# Mutating a nanobody against a bacterial DUF4258 domain-containing protein

The target is a DUF4258 domain-containing protein from bacteria.

Target sequence: MKPIKLSEHAKEQLFFRGTTEEEVIETIQTSEWQPAELGRLESRKNFPFENEWNKKYYKIKQVRPIFIEEEKEIVIITVYTYFFK

Starting nanobody, numbered sequentially rather than by an antibody scheme: QVQLVESGGGLVQAGGSLRLSCAASGFTVSDDPDGWYRQAPGKQRELVAAINAGDITKYADFVKGRFTISRGNAKNTVYLQMNSLSVEDTAVYYCATDIQGDEGEPGEMYWGQGTQVTVSS

The predicted pose of the binder on its target:
């Protein structure tokens, strides 16, 4: 697999969205890639969470990076997270 | 309705200090992650500082201990204390928040209008 790089925007979103570079990279490496908007790619992975996020309790966190595959690297454009009880 | 209003910008000499304020309405600042971004002319917007609902803070590398993000929960306000300012800190500073959606919905970023900070040598 090509090296995976986070854009500056994606790095900023990690903190706001309650995820880590490790979880984002794991999602891309271990989950199927699917088409996203604007000719981009995405993948999704559920992680056990069983914790609070923004003062509410959730059991599961889903991480969804949006990325592009360039000639020498994979570039993560942004990251979404979803929380489930 | 979510609103963010920045204030406290202005002209300051290098080595000086400013305190930016972000008055929030339509949500509670301590319930969601908040942040300060800046954008200089011809550059991309960049994160300066962030604070999450658990009061954990994060700073960009260029801050180097000079800035402090905090909250005034009684006033529903987010602050950025900026010390030891240099010309490179000249930019429009924006307050932002990422409000968590309902279960299974993504969060959404909301932005203020920005406040100008100008540091003269």
């Amino acid at each position: 697999m090509k090296p995976i790089k986070l854009s500056e925007h994606a790095k900023e979103q990690l903190f706001f969205r309650g995820t880590t570079e490790e979880e984002v990279i794991e999602t891309i490496q271990t989950s199927e890639w699917q088409p996203a908007e604007l000719g981009r790619l995405e993948s999704r992975k559920n992680f056990p969470f069983e914790n609070e996020w923004n003062k509410k309790y959730y059991k599961i966190k889903q991480v969804r990076p949006i990325f592009i595959e360039e000639e020498k690297e994979i570039v993560i454009i942004t990251v979404y997270t979803y929380f489930f009880k | 309705q979510v609103q963010l209003v920045e204030s406290g910008g202005g002209l300051v000499q290098a080595g000086g200090s400013l305190r930016l304020s972000c008055a929030a309405s339509g949500f509670t600042v301590s319930d969601d992650p908040d942040g300060w971004y800046r954008q200089a002319p011809g550059k991309q917007r960049e994160l300066v500082a962030a604070i999450n609902a658990g009061d954990i803070t994060k700073y960009a590398d260029f801050v180097k201990g000079r800035f402090t993000i905090s909250r005034g929960n009684a006033k529903n306000t987010v602050y950025l204390q900026m010390n030891s300012l240099s010309v490179e800190d000249t930019a429009v500073y924006y307050c932002a928040t990422d409000i968590q959606g309902d279960e299974g919905e993504p969060g959404e970023m909301y932005w203020g209008q920005g406040t100008q900070v100008t540091v003269s040598s």

Every structure and outcome here reflects a computed view of the interface, not a laboratory measurement.

## G to F at position 35

Consider G to F at position 35, in the binder's CDR1. Relative to the template (the best design so far, here the starting nanobody), predicted affinity is sharply lowered. G35 only grazes target F16, and with phenylalanine in its place the binder cannot be positioned reliably. Glycine has no side chain, so a plausible reading is that the site has no room for a ring. The template keeps G35.

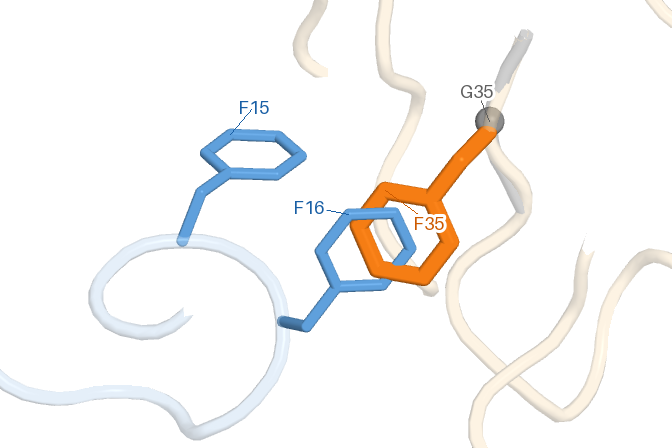
G to F at position 35, laid onto the template's pose, with the old residue gray, the new one orange and target F15 and F16 blue. These views use one predicted model apiece and draw its polar contacts as dashes; the text goes by what most predictions agree on, which may be fewer bonds.

## A to W at position 50

The candidate with A to W at position 50 is expected to bind the target far worse. In the template, this CDR2 alanine rests against F15 and F16 on a target helix, whereas the candidate yields no dependable complex. A methyl group can sit close beneath two aromatic rings, and the much larger indole presumably cannot. A50 stays.

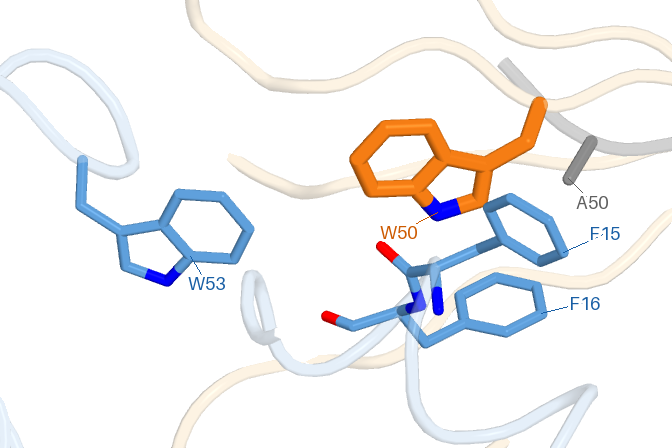
A to W at position 50, with target F15, F16 and W53.

## N to L at position 52

Put simply, N to L at position 52 is predicted to make the binder stick less tightly. N52, also in CDR2, lies against target F15. Leucine might seem a natural partner for that ring, but the candidate's placement is too uncertain to show what it touches. The shape or polarity of the amide may matter, and N52 is retained.

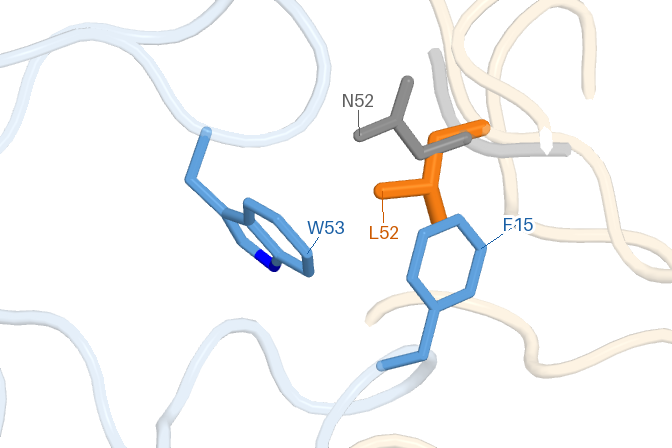
N to L at position 52, with target F15 and W53.

## D to N at position 34

D to N at position 34 leaves the binder's modelled hold on the target tighter than the template's. This CDR1 residue only brushes target F16, both before and after, so direct contacts do not explain the gain. The mutation removes a negative charge while preserving size, which could affect the loop indirectly. The candidate becomes the template.

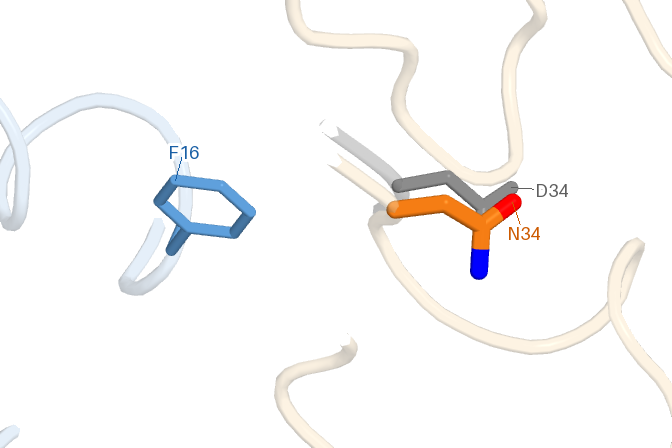
D to N at position 34, with target F16.

## G to A at position 54

The candidate with G to A at position 54 is predicted to bind more avidly than the template. Neither residue at this CDR2 position makes lasting contact with the target. Alanine allows fewer backbone conformations than glycine, so it may steady the loop that presents binder N52 and A53, although this is only an inference. A54 is carried forward along with N34.

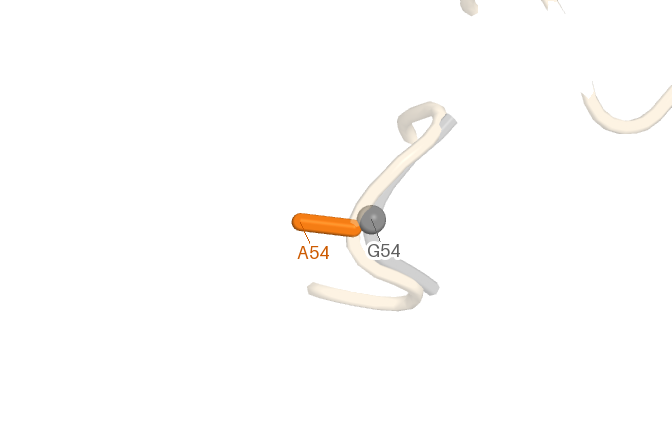
G to A at position 54, with no target residue near enough to be drawn.

## D to G at position 55

Consider D to G at position 55. Relative to the template, computed affinity is neither raised nor lowered to any clear degree. The CDR2 aspartate has no consistent partner on the target, and neither does the glycine. That fits a side chain contributing little to the interface. With nothing gained, the template keeps D55.

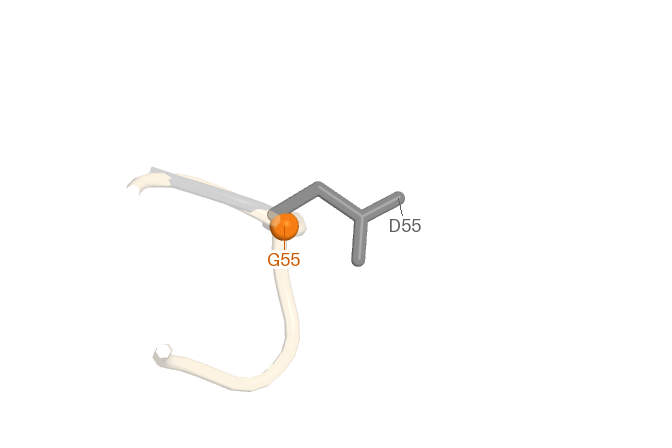
D to G at position 55, where no target residue lies close enough to show.

## Q to L at position 100

The candidate with Q to L at position 100 is expected to bind far worse. In the current template, this CDR3 glutamine hydrogen-bonds to target N54 and Y58. Leucine still touches target N54, but its hydrocarbon side chain can form neither bond.

Other contacts shift too. Binder N52 and A53 meet target W53, and A53 gains a backbone hydrogen bond with target N54. Meanwhile, binder P33 leaves target W53, and hydrogen bonds from binder S30 to target K55 and from binder L47 to target E12 are lost. The new contacts apparently fail to compensate, and Q100 stays.

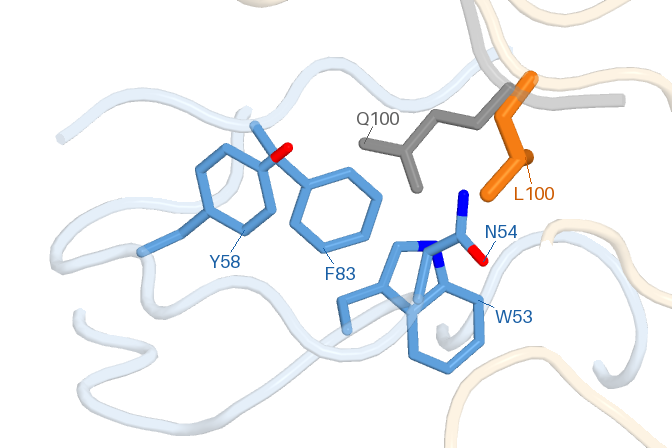
Q to L at position 100, with target W53, N54, Y58 and F83.

## G to E at position 107

G to E at position 107 leaves the predicted hold on the target much looser. G107, in CDR3, scarcely reaches target R17. Glutamate lies against that arginine and adds a backbone hydrogen bond to it, but no salt bridge appears, and binder E103 stops packing against target K85. These changes do not readily explain so large a loss. Another negative charge in an already acidic loop may be costly. The mutation is set aside.

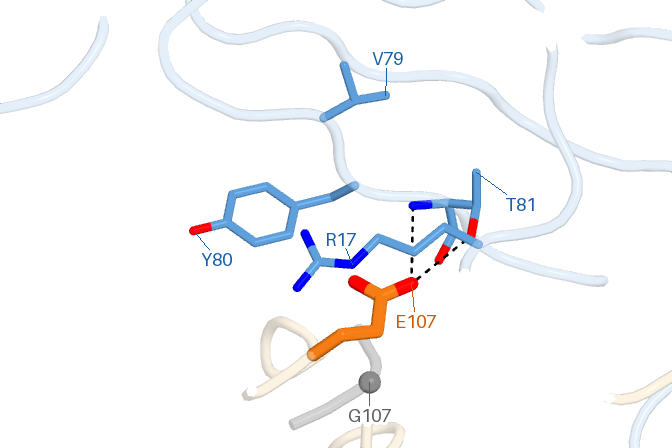
G to E at position 107, with target R17, V79, Y80 and T81.

## D to F at position 32

The candidate with D to F at position 32 is predicted to bind more avidly than the template. Both residues at this CDR1 position make only glancing contact with target N54, and binder E103 loses its packing against target K85, so the contacts leave the gain unexplained. Removing a charge or adding a ring may favor a useful loop conformation. F32 joins N34 and A54 in the template.

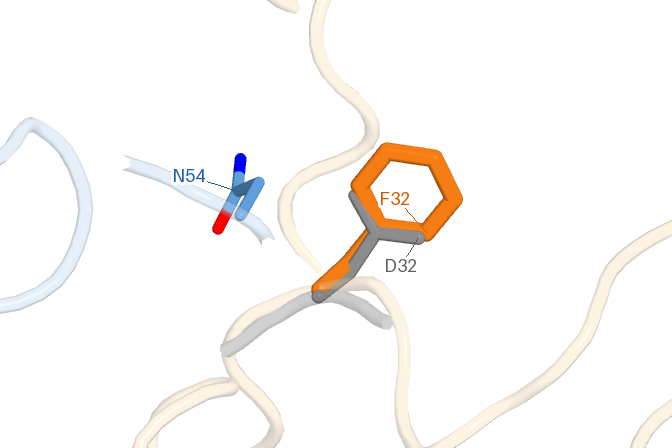
D to F at position 32, with target N54.

## D to V at position 98

Consider D to V at position 98, in CDR3. Modelled affinity stays about level with the template's. Both side chains lie against target F16 and R17, but valine gives up the salt bridge to R17. Binder Q100 also loses its hydrogen bonds to target N54 and Y58, and binder M109 leaves target F16.

In exchange, binder F32 settles against target N54, and binder G107 forms a backbone hydrogen bond to target R17. These gains, with a nonpolar group beside target F16, may balance the losses. The template keeps D98.

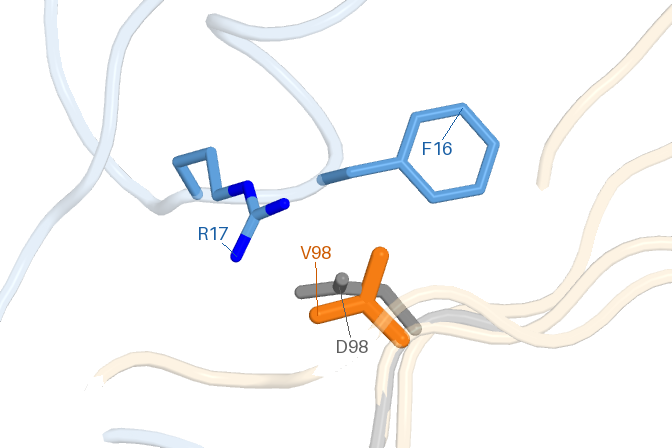
D to V at position 98, with target F16 and R17.

## N to V at position 52

The candidate with N to V at position 52 binds far worse, according to the prediction. Valine preserves the contact with target F15 and adds one with target W53. Binder E103 also packs against target K85 again, and the backbones of binder G104 and target F83 form a hydrogen bond. These additions do not account for the decline. Since leucine also fares poorly here, the loop may need asparagine's polar amide. N52 remains.

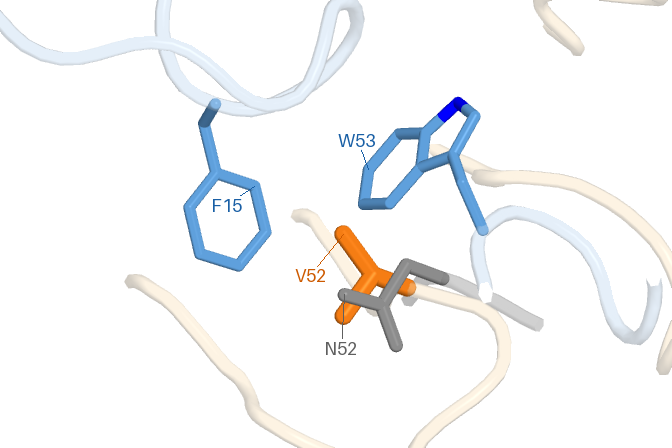
N to V at position 52, with target F15 and W53.

## G to Q at position 107

Put simply, G to Q at position 107 is expected to leave the binder sticking about as before. Where glycine hardly meets target R17, glutamine lies along it and hydrogen-bonds to target T81, including its backbone. The new bonds may merely repay the cost of ordering a long side chain. Glutamine is close to glutamate in size, which suggests that the earlier penalty here comes from charge, though the templates differ at position 32. G107 is retained.

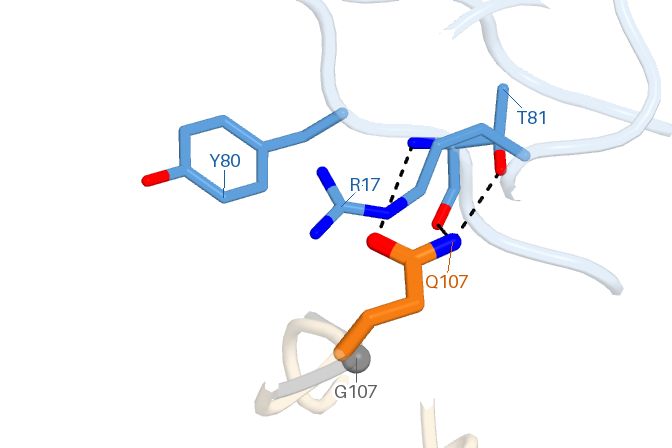
G to Q at position 107, with target R17, Y80 and T81.

## P to A at position 106

P to A at position 106 leaves the computed hold much as it was. Both proline and alanine at this CDR3 position rest on Y82 in a target strand. The candidate adds packing between binder E103 and target K85 and a backbone hydrogen bond between binder G104 and target F83, without clear benefit. A small nonpolar side chain appears sufficient, even without proline's rigidity. The template keeps P106.

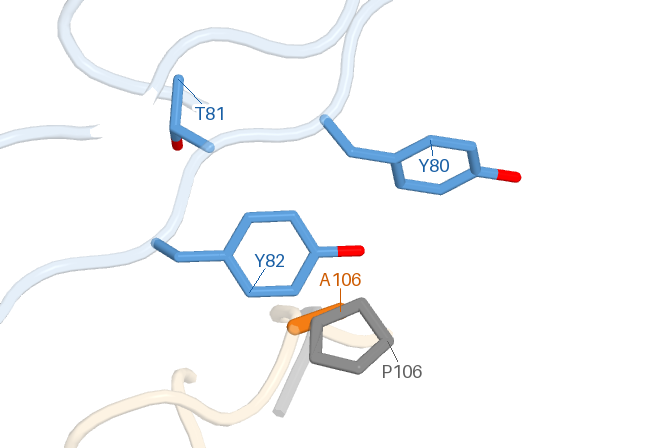
P to A at position 106, with target Y80, T81 and Y82.

## E to F at position 103

The candidate with E to F at position 103 is predicted to bind far less avidly than the template. E103, in CDR3, lies against target F84 and hydrogen-bonds to the backbone of target K85. The phenylalanine ring cannot make that bond and instead meets target R44 and R64.

Binder S30 and L47 lose their backbone hydrogen bonds to target K55 and E12, respectively, and binder P33 parts from target W53. Such scattered losses suggest that the relocated residue disturbs how the whole binder sits. E103 stays.

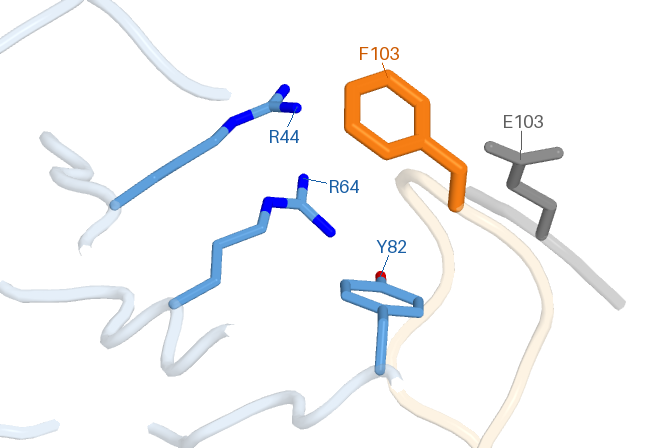
E to F at position 103, with the old binder laid onto the new pose beside target R44, R64 and Y82.

## M to L at position 109

Consider M to L at position 109, in CDR3. Predicted affinity is lowered relative to the template. Either side chain contacts target F16. Binder F32, E103 and G104 gain contacts with target N54, K85 and F83, respectively, while binder S30 loses its backbone hydrogen bond to target K55. Flexible, unbranched methionine may fit against the ring in a way that branched leucine cannot. M109 is kept.

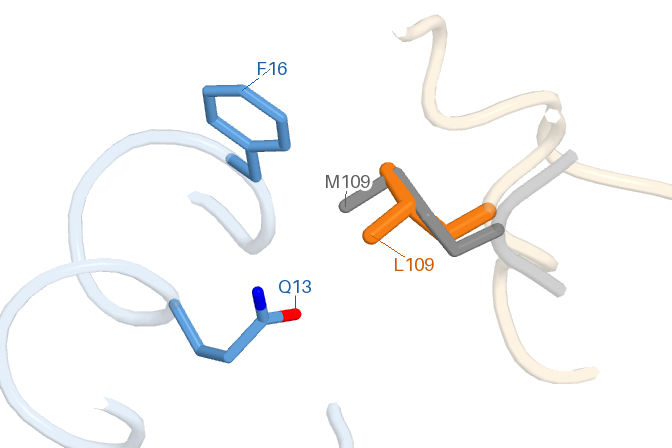
M to L at position 109, with target Q13 and F16.

## P to L at position 33

The candidate with P to L at position 33 is expected to bind far worse. This CDR1 proline touches both F16 and W53 of the target, linking a helix and a strand. With leucine, no trustworthy binding arrangement emerges. The larger side chain may crowd the rings, or the loop may depend on proline's constrained backbone. P33 remains.

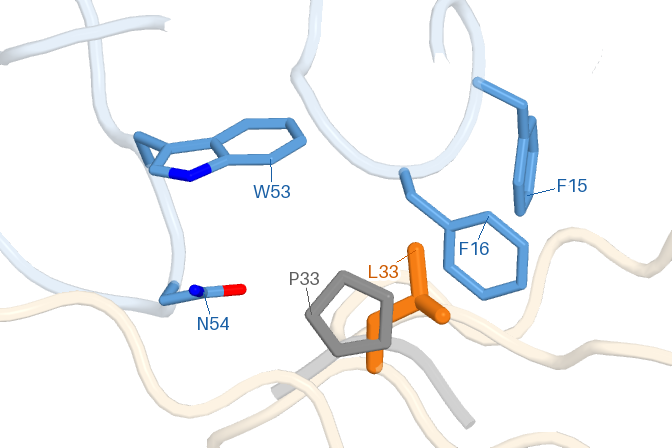
P to L at position 33, with target F15, F16, W53 and N54.

## P to Y at position 106

Put simply, P to Y at position 106 makes the modelled binder stick less tightly. Tyrosine keeps proline's contact with target Y82 and also reaches target Y80. Binder F32, E103 and G104 pick up contacts with target N54, K85 and F83, respectively, so the contacts alone do not explain the loss. Because alanine is tolerated, the cost more plausibly comes from tyrosine's bulk than from removing proline. The template is unchanged.

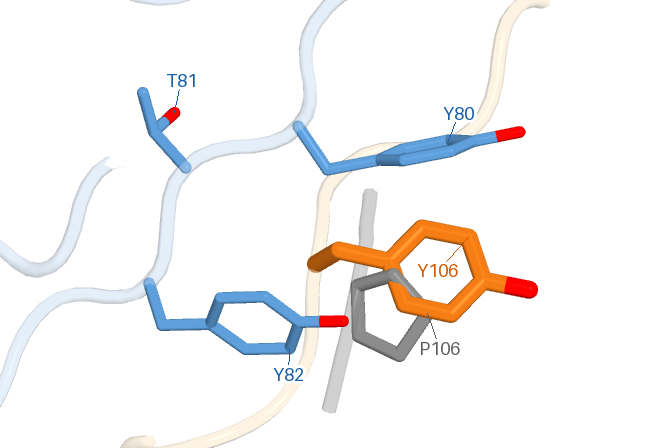
P to Y at position 106, with target Y80, T81 and Y82.

## N to D at position 34

N to D at position 34, which restores the starting residue, leaves the predicted hold about as it was. Both residues only skim target F16, while binder E103 gains packing against target K85 and binder G104 a backbone hydrogen bond with target F83. The earlier advantage of asparagine is not evident once the binder carries F32 and A54, so it may depend on the surrounding sequence. The template keeps N34.

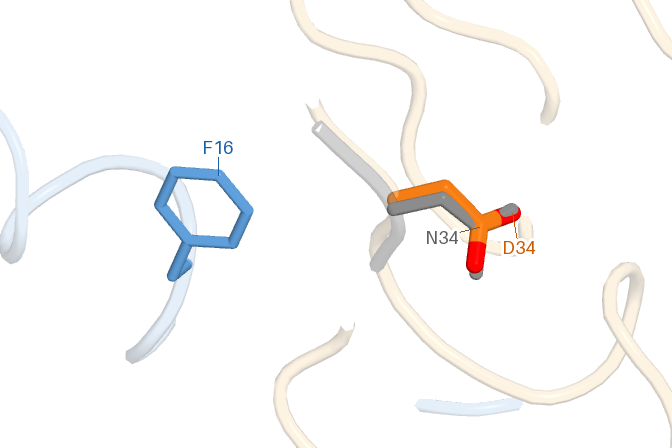
N to D at position 34, with target F16.

## D to F at 32, D to N at 34 and G to A at 54 together

The best design overall carries these three mutations: QVQLVESGGGLVQAGGSLRLSCAASGFTVSDFPNGWYRQAPGKQRELVAAINAADITKYADFVKGRFTISRGNAKNTVYLQMNSLSVEDTAVYYCATDIQGDEGEPGEMYWGQGTQVTVSS

It is predicted to bind far better than the starting nanobody, and its interface is modelled with confidence. None of the three mutated residues makes substantial contact with the target, so their effects are probably indirect.

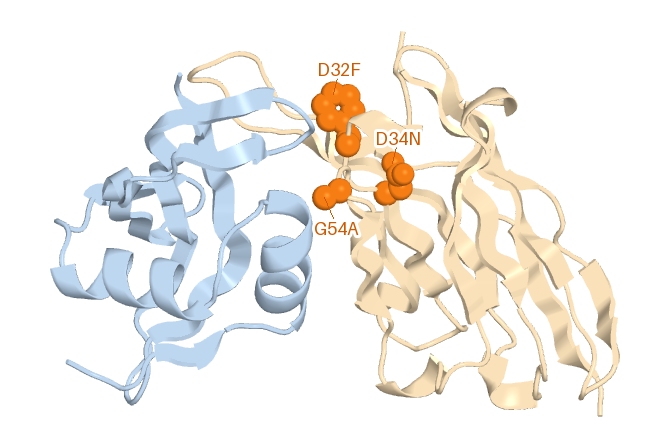
The final complex, with the target pale blue, the binder pale orange and the side chains of binder F32, N34 and A54 as orange spheres.

The predictions favor a close fit around target F15 and F16. Binder A50, N52 and K58 meet F15, while binder P33, Y37, L47, A50, D98 and M109 surround F16. Among the residues compared, the binder does best with glycine at 35, alanine at 50, compact proline at 33, polar asparagine at 52 and flexible methionine at 109.

Around this aromatic center, the predictions favor hydrogen-bonding side chains at binder Q100, facing target N54 and Y58, and at binder E103, facing the backbone of target K85. Binder S30 and D31 hold target K55 through hydrogen bonds and a salt bridge, though neither is varied. Position 98 accepts aspartate or valine, and position 106 suits a small residue against target Y82. At the margins, phenylalanine at 32 and alanine at 54 are preferred.

The changes to avoid, on these predictions, are added bulk at binder positions 33, 35, 50 and 106, hydrophobic replacements at 52, 100 and 103, leucine at 109 and a negative charge at 107, even when the mutation creates new contacts.